# Fitting a nanobody to a tetratricopeptide repeat protein

How does a nanobody cover a helical surface where greasy side chains lie among charged ones? Nonpolar groups gain from being shielded from water, while a buried charge needs a partner. The target here, a tetratricopeptide repeat protein from Pseudomonadota, poses both demands. All effects on binding described here, like the structures themselves, come from computer prediction rather than experiment.

Target sequence: MALSRLQLDRGDANGAIETLQGSAAGAQNSPDYLAFYAALLQRQSRHREAAEQYQAALRLAPQSGVWLMGMGISLQALGRNGEAQEAFRRARASNSLSAELQAFVDQRLRQLQ

Starting nanobody: QVQLQESGGGLVQAGGSLRLSCAASERLFDDTTMGWFRQAPGREREFLAQISLKGGSTYYAESVKDRTTISRDNAKNTVYLEMNNLNADDTGIYFCAAVDPKYNGLGGPQVYWGQGTQVTVSS

Here is the predicted structure of the unmutated complex.
Amino acid sequence: MALSRLQLDRGDANGAIETLQGSAAGAQNSPDYLAFYAALLQRQSRHREAAEQYQAALRLAPQSGVWLMGMGISLQALGRNGEAQEAFRRARASNSLSAELQAFVDQRLRQLQ
Amino acid sequence: QVQLQESGGGLVQAGGSLRLSCAASERLFDDTTMGWFRQAPGREREFLAQISLKGGSTYYAESVKDRTTISRDNAKNTVYLEMNNLNADDTGIYFCAAVDPKYNGLGGPQVYWGQGTQVTVSS
């Protein structure tokens, strides 16, 4: 029963991800779309794919602190700690994070020391 | 915990219009992006539209872009989907989703899904 509900939820999320993946080529100039897609991937623990989509969004908006933070989270989950540190440092330096998100980034940087 | 509540579904005549609302139970971060999806019977969930709350930038699925509008009212923590010229293929459950960077759990930004609202298009 609990496993069946979890399987259904995963299937619904996969369908959402597949439709977003199918539209990603047409969204190359829409960094908000790519970052939305990255977040959904990240929530399914598809961290390599998430980092790739965040990076694509950041090519269009390289100073987005929120998306740099998102990329850093996935890179850290992948064990790519040097790259995660760089993403978090760029997020901190962006001056585009709220105080709460700045504190989160500082905490992640402390974890990666 | 943020909860999303869709409303505005129901029976609609072919050729008519729908206007759905998705209200968040609490204020989301300005950097939140919200989107609409739908799921027709026997099909997988399909992306329709998204809007960023901070800048209001939008993106639409190619299949519906010429008859669909997504909009926001940040003061009400609500996002809207309007779709015109409905047909039977538009029947399904419509879901909203939010990507909210406020939550900093192990998986990163939090993604919230609503429970969905049924739209049925009659001929």

Residues are numbered sequentially along each chain, not by an antibody scheme. Each variant is made from the current lead, initially the starting nanobody.

1. Is binding enhanced by P101→L in CDR3? No, it is predicted to be essentially unaltered. Leucine rests against target V66 just as proline does, so the larger side chain finds no new partner, while binder F29 loses its contact with target L101. Proline stays.

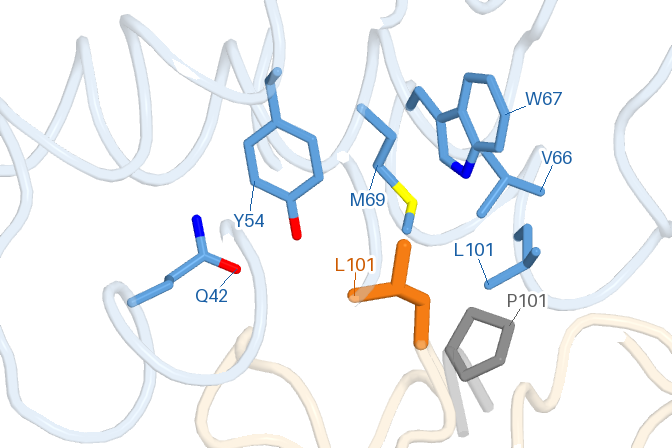
P101→L near target Y54, V66 and W67, with the old side chain gray, the new one orange and target residues blue. Each close-up shows one of several predicted models, with close polar atoms joined by dashes; some don't hold up in repeat predictions, and the text doesn't count them.

2. Which binds more strongly, the CDR2 variant S52→D or the current lead? The lead, by a large predicted margin. Serine lies against target D32, and the aspartate variant cannot be placed reliably on the target. Repulsion between neighbouring carboxylates is a likely cause, and serine is kept.

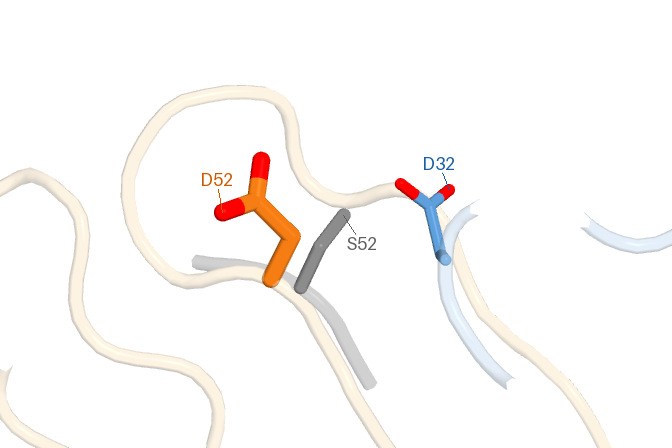
S52→D beside target D32.

3. What is the verdict on F29→Y in CDR1? Neutral, with predicted binding about the same. Tyrosine preserves the ring's contact with target L101 and adds hydrogen bonds to target S98 and E100. These may only repay the bonds to water that they replace. The lead retains phenylalanine.

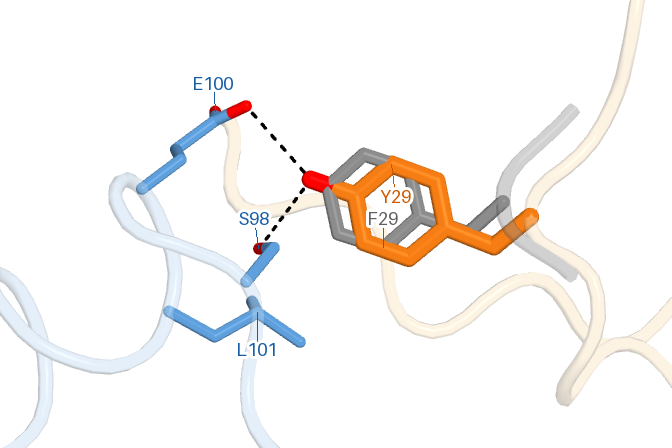
F29→Y with target S98, E100 and L101.

4. Does D31→Q in CDR1 weaken or strengthen the grip? It greatly weakens the modelled grip. Aspartate sits against target V66, whereas glutamine leaves the binder without a dependable placement. Losing a contact with valine hardly explains so much, and either length or charge could matter. Aspartate stays.

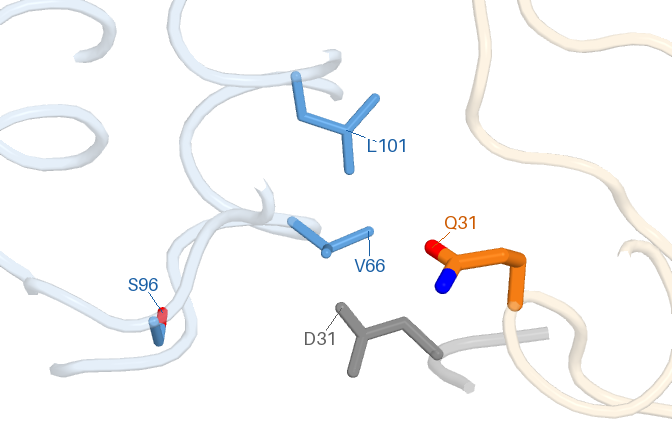
D31→Q with target V66, S96 and L101.

5. Does V111→G in CDR3 give tighter, looser or the same binding? Looser, in the prediction. Valine nestles against target A39, L40 and R43, while glycine offers only a backbone hydrogen bond to R43. The binder shifts, bringing its F37, A97 and V99 onto target L40, perhaps to fill the vacated space. Valine is kept.

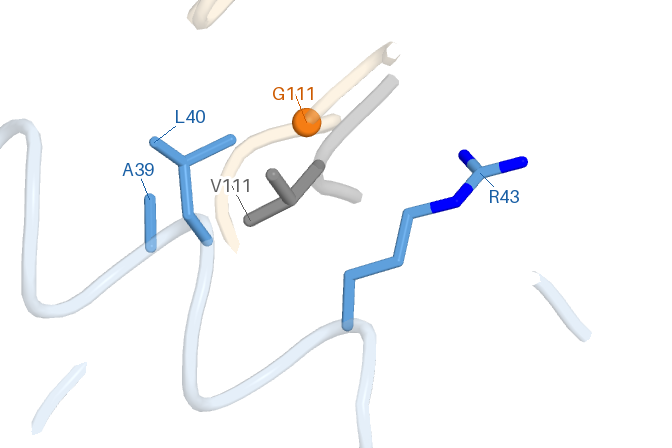
V111→G with target A39, L40 and R43.

6. If N104→V were made in CDR3, would binding suffer? No, it is predicted to improve greatly. Asparagine has no steady partner, but valine meets target M69, L101 and F104, and covering this nonpolar patch probably drives the gain. Hydrogen bonds also appear between binder Y59 and the target A27 backbone, and between the binder G108 backbone and target R43. This variant becomes the current lead.

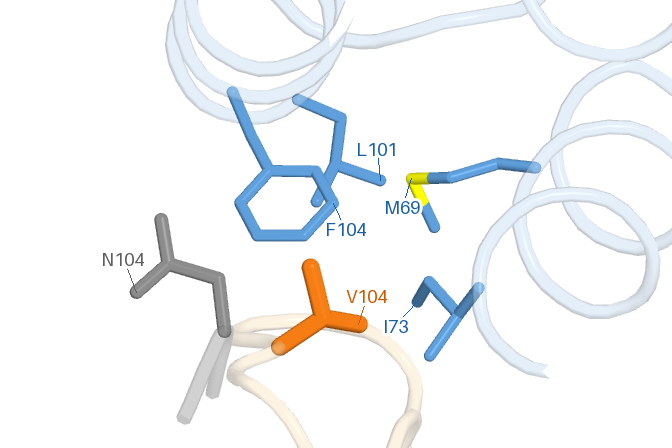
N104→V with target M69, I73, L101 and F104.

7. Does P101→F enhance binding? No, computed binding is essentially unaltered. Where proline meets target V66, phenylalanine also reaches target A35, A39, Y54 and W67, although binder F37 leaves target T19. A broader footprint need not mean a stronger hold, and the lead keeps proline.

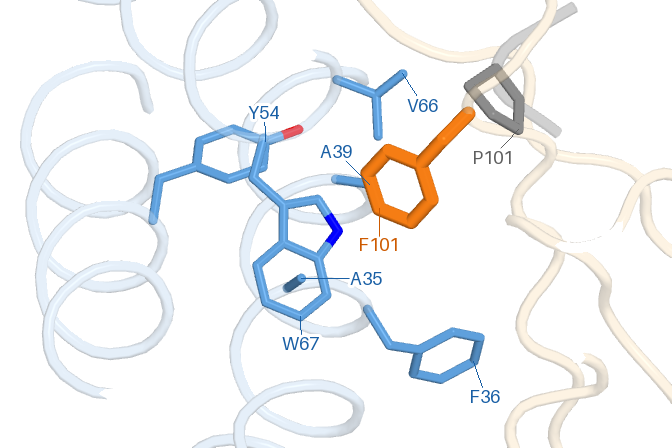
P101→F among target A35, A39, Y54, V66 and W67.

8. Rank V111→A against the current lead: which binds more strongly? The lead is predicted to be far stronger, and it stands. Alanine still touches target L40 and R43, adding a backbone hydrogen bond to R43. However, the binder moves, and its framework F37 trades target A16, T19 and L20 for Y37 and L40. Since glycine also shifts the binder, valine's bulk may set how the framework sits.

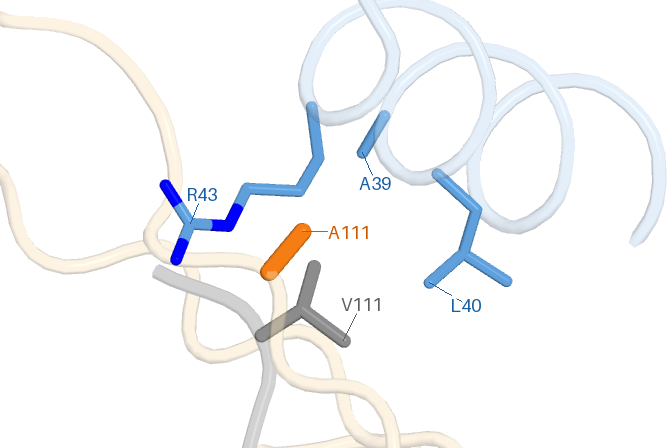
V111→A with target A39, L40 and R43.

9. What is the verdict on G108→Q in CDR3? Unfavourable, with weaker predicted binding. Glycine's backbone hydrogen bond to target R43 disappears, and glutamine finds no lasting contact. Binder E44 also comes near the like charge of target E18. Glycine, which stays, may permit a bend that presents the backbone to the arginine.

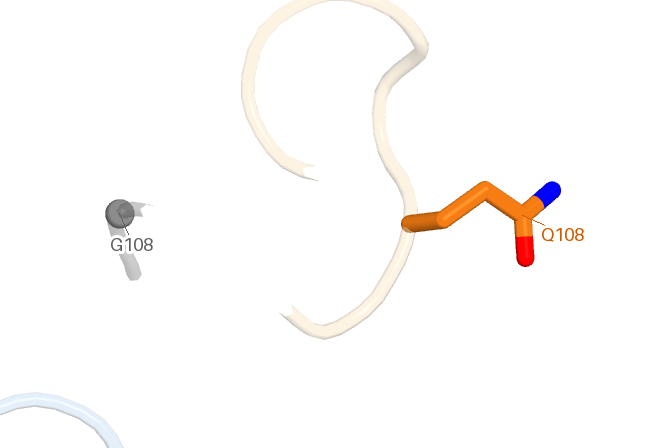
G108→Q, with the old binder laid onto the new pose and no target residue close enough to draw.

10. Does P109→R in CDR3 weaken or strengthen the grip? It is predicted to weaken it severely. Proline only grazes target Q42, R43 and Y54, yet arginine yields no convincing bound arrangement. Lost loop rigidity, or a positive charge beside target R43, could be responsible. Proline remains.

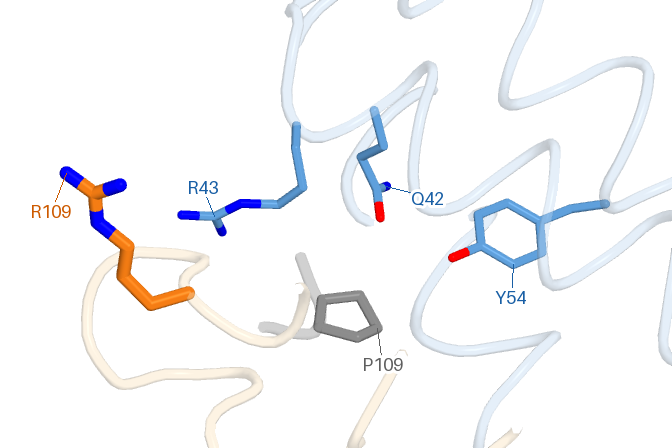
P109→R laid onto the earlier design's pose, with target Q42, R43 and Y54.

11. Tighter, looser or the same with K102→R in CDR3? Looser, as modelled, so lysine is kept. Both side chains are positive and merely brush target L101, so the contacts do not explain the loss.

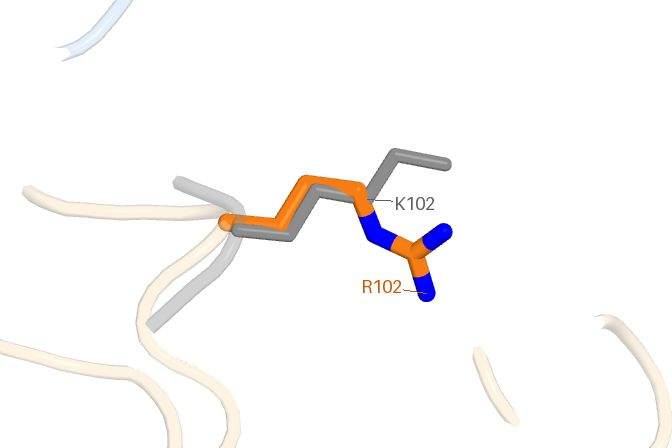
K102→R, with no target residue close enough to draw.

12. Would binding suffer with M34→V in CDR1? No, it is predicted to improve, and this variant becomes the current lead, carrying V104 with it. Both residues scarcely reach target F36, and binder Y59 loses a hydrogen bond to the target S23 backbone, so contacts do not account for the gain. This position usually faces a nanobody's core, where valine might adjust the support beneath the binding surface.

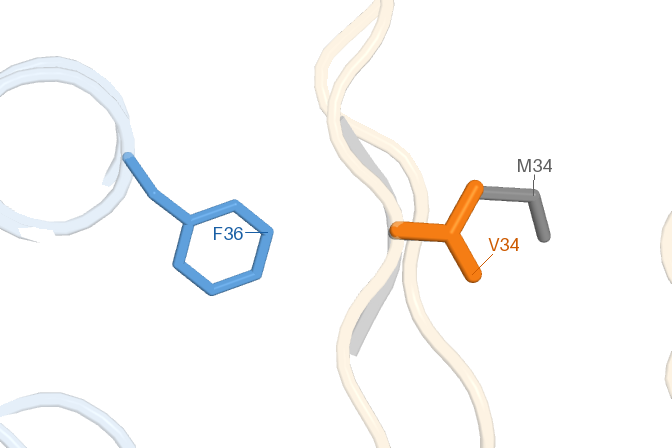
M34→V near target F36.

13. Is binding enhanced by G105→R in CDR3? No, predicted binding is greatly diminished. Glycine skims target I73 and F104, while arginine skims only F104. Hydrogen bonds from binder Y59 to the target G26 backbone and from the binder G108 backbone to target R43 are lost. A long, charged side chain probably fits poorly beside this nonpolar patch. Glycine stays.

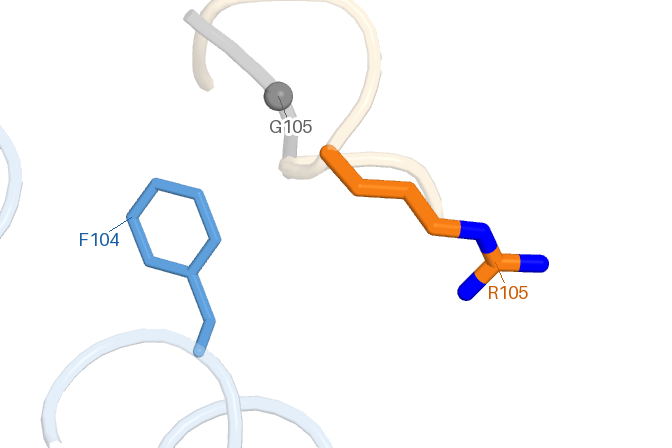
G105→R near target F104.

14. Which binds more strongly, the CDR3 variant Q110→L or the current lead? The lead, by a wide computed margin, so glutamine remains. It lightly touches target R43, whereas leucine has no steady contact. Binder V104 also loses target L101, and the binder G107 backbone loses its hydrogen bond to target R43, suggesting that glutamine helps hold the loop's shape.

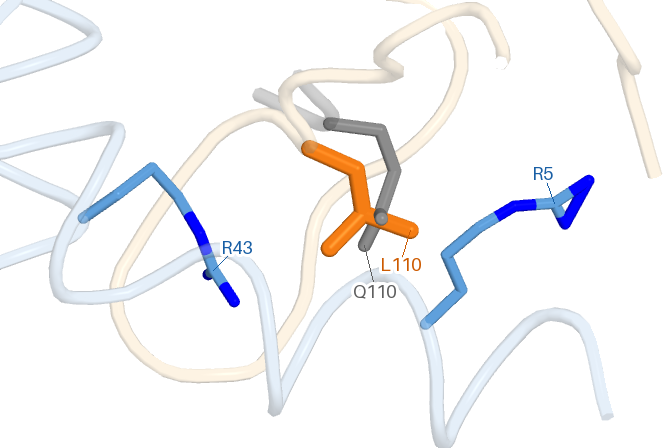
Q110→L with target R5 and R43.

15. What is the verdict on P101→F now that the binder carries V34? Unfavourable: predicted binding weakens, and proline stays. The ring again reaches beyond target V66 to A35, Y54 and W67, but the binder G107 backbone loses its hydrogen bond to target R43. That loss may be why a substitution that is neutral in one lead is costly in another.

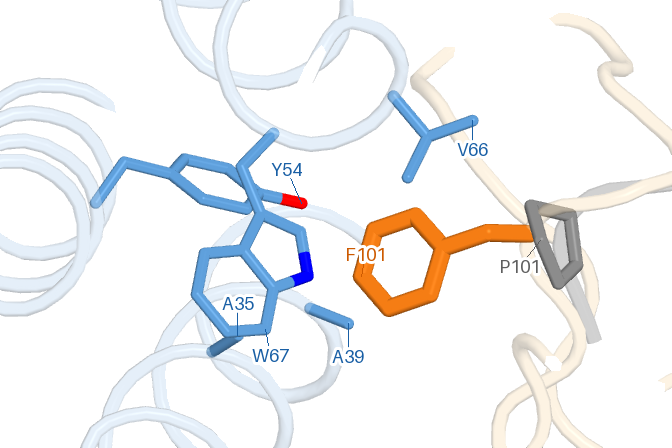
P101→F with target A35, A39, Y54, V66 and W67.

16. Does V111→A weaken or strengthen the grip of this lead? It sharply weakens the predicted grip. Valine lies against target L40 and R43, and with alanine no reliable complex emerges. This agrees with the idea that valine's bulk seats the binder, and valine is retained.

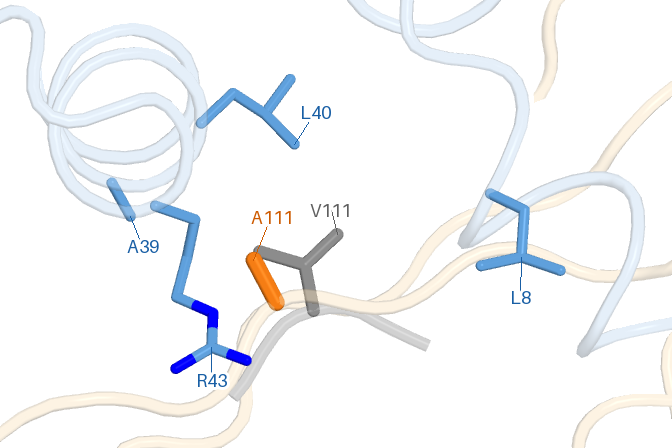
V111→A with target L8, A39, L40 and R43.

The best design overall carries N104→V and M34→V. It is predicted to bind far better than the start, with a confidently modelled interface.

Final sequence: QVQLQESGGGLVQAGGSLRLSCAASERLFDDTTVGWFRQAPGREREFLAQISLKGGSTYYAESVKDRTTISRDNAKNTVYLEMNNLNADDTGIYFCAAVDPKYVGLGGPQVYWGQGTQVTVSS

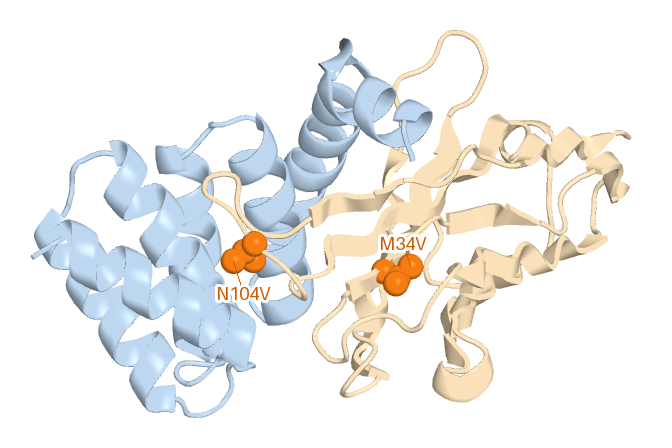
The final complex, with the target pale blue, the binder pale orange and the side chains from M34→V and N104→V as orange spheres.

What does this target want from a binder? The predictions favour compact nonpolar side chains in CDR3: V104 against target M69, L101 and F104, and V111 against target L40 and R43. They also favour valine over methionine at binder position 34, and a loop whose backbone at G107, G108 and P109 hydrogen bonds to target R43.

In the modelled interface, binder aromatics F37, F47 and Y59 together cover target T19, L20, Y33 and F36. Binder R45 pairs with target D12, and the neutral polar Q50, S52 and S57 of the binder surround target D32. Of these binder positions, only 52 is tested here.

The predictions argue against placing an acid beside target D32. Within the binder, they also discourage shrinking V111, swapping D31 or G108 for glutamine, replacing Q110 with leucine, or putting arginine at 102, 105 or 109. Extra bulk at binder position 101 and extra hydrogen bonds at 29 bring no predicted benefit.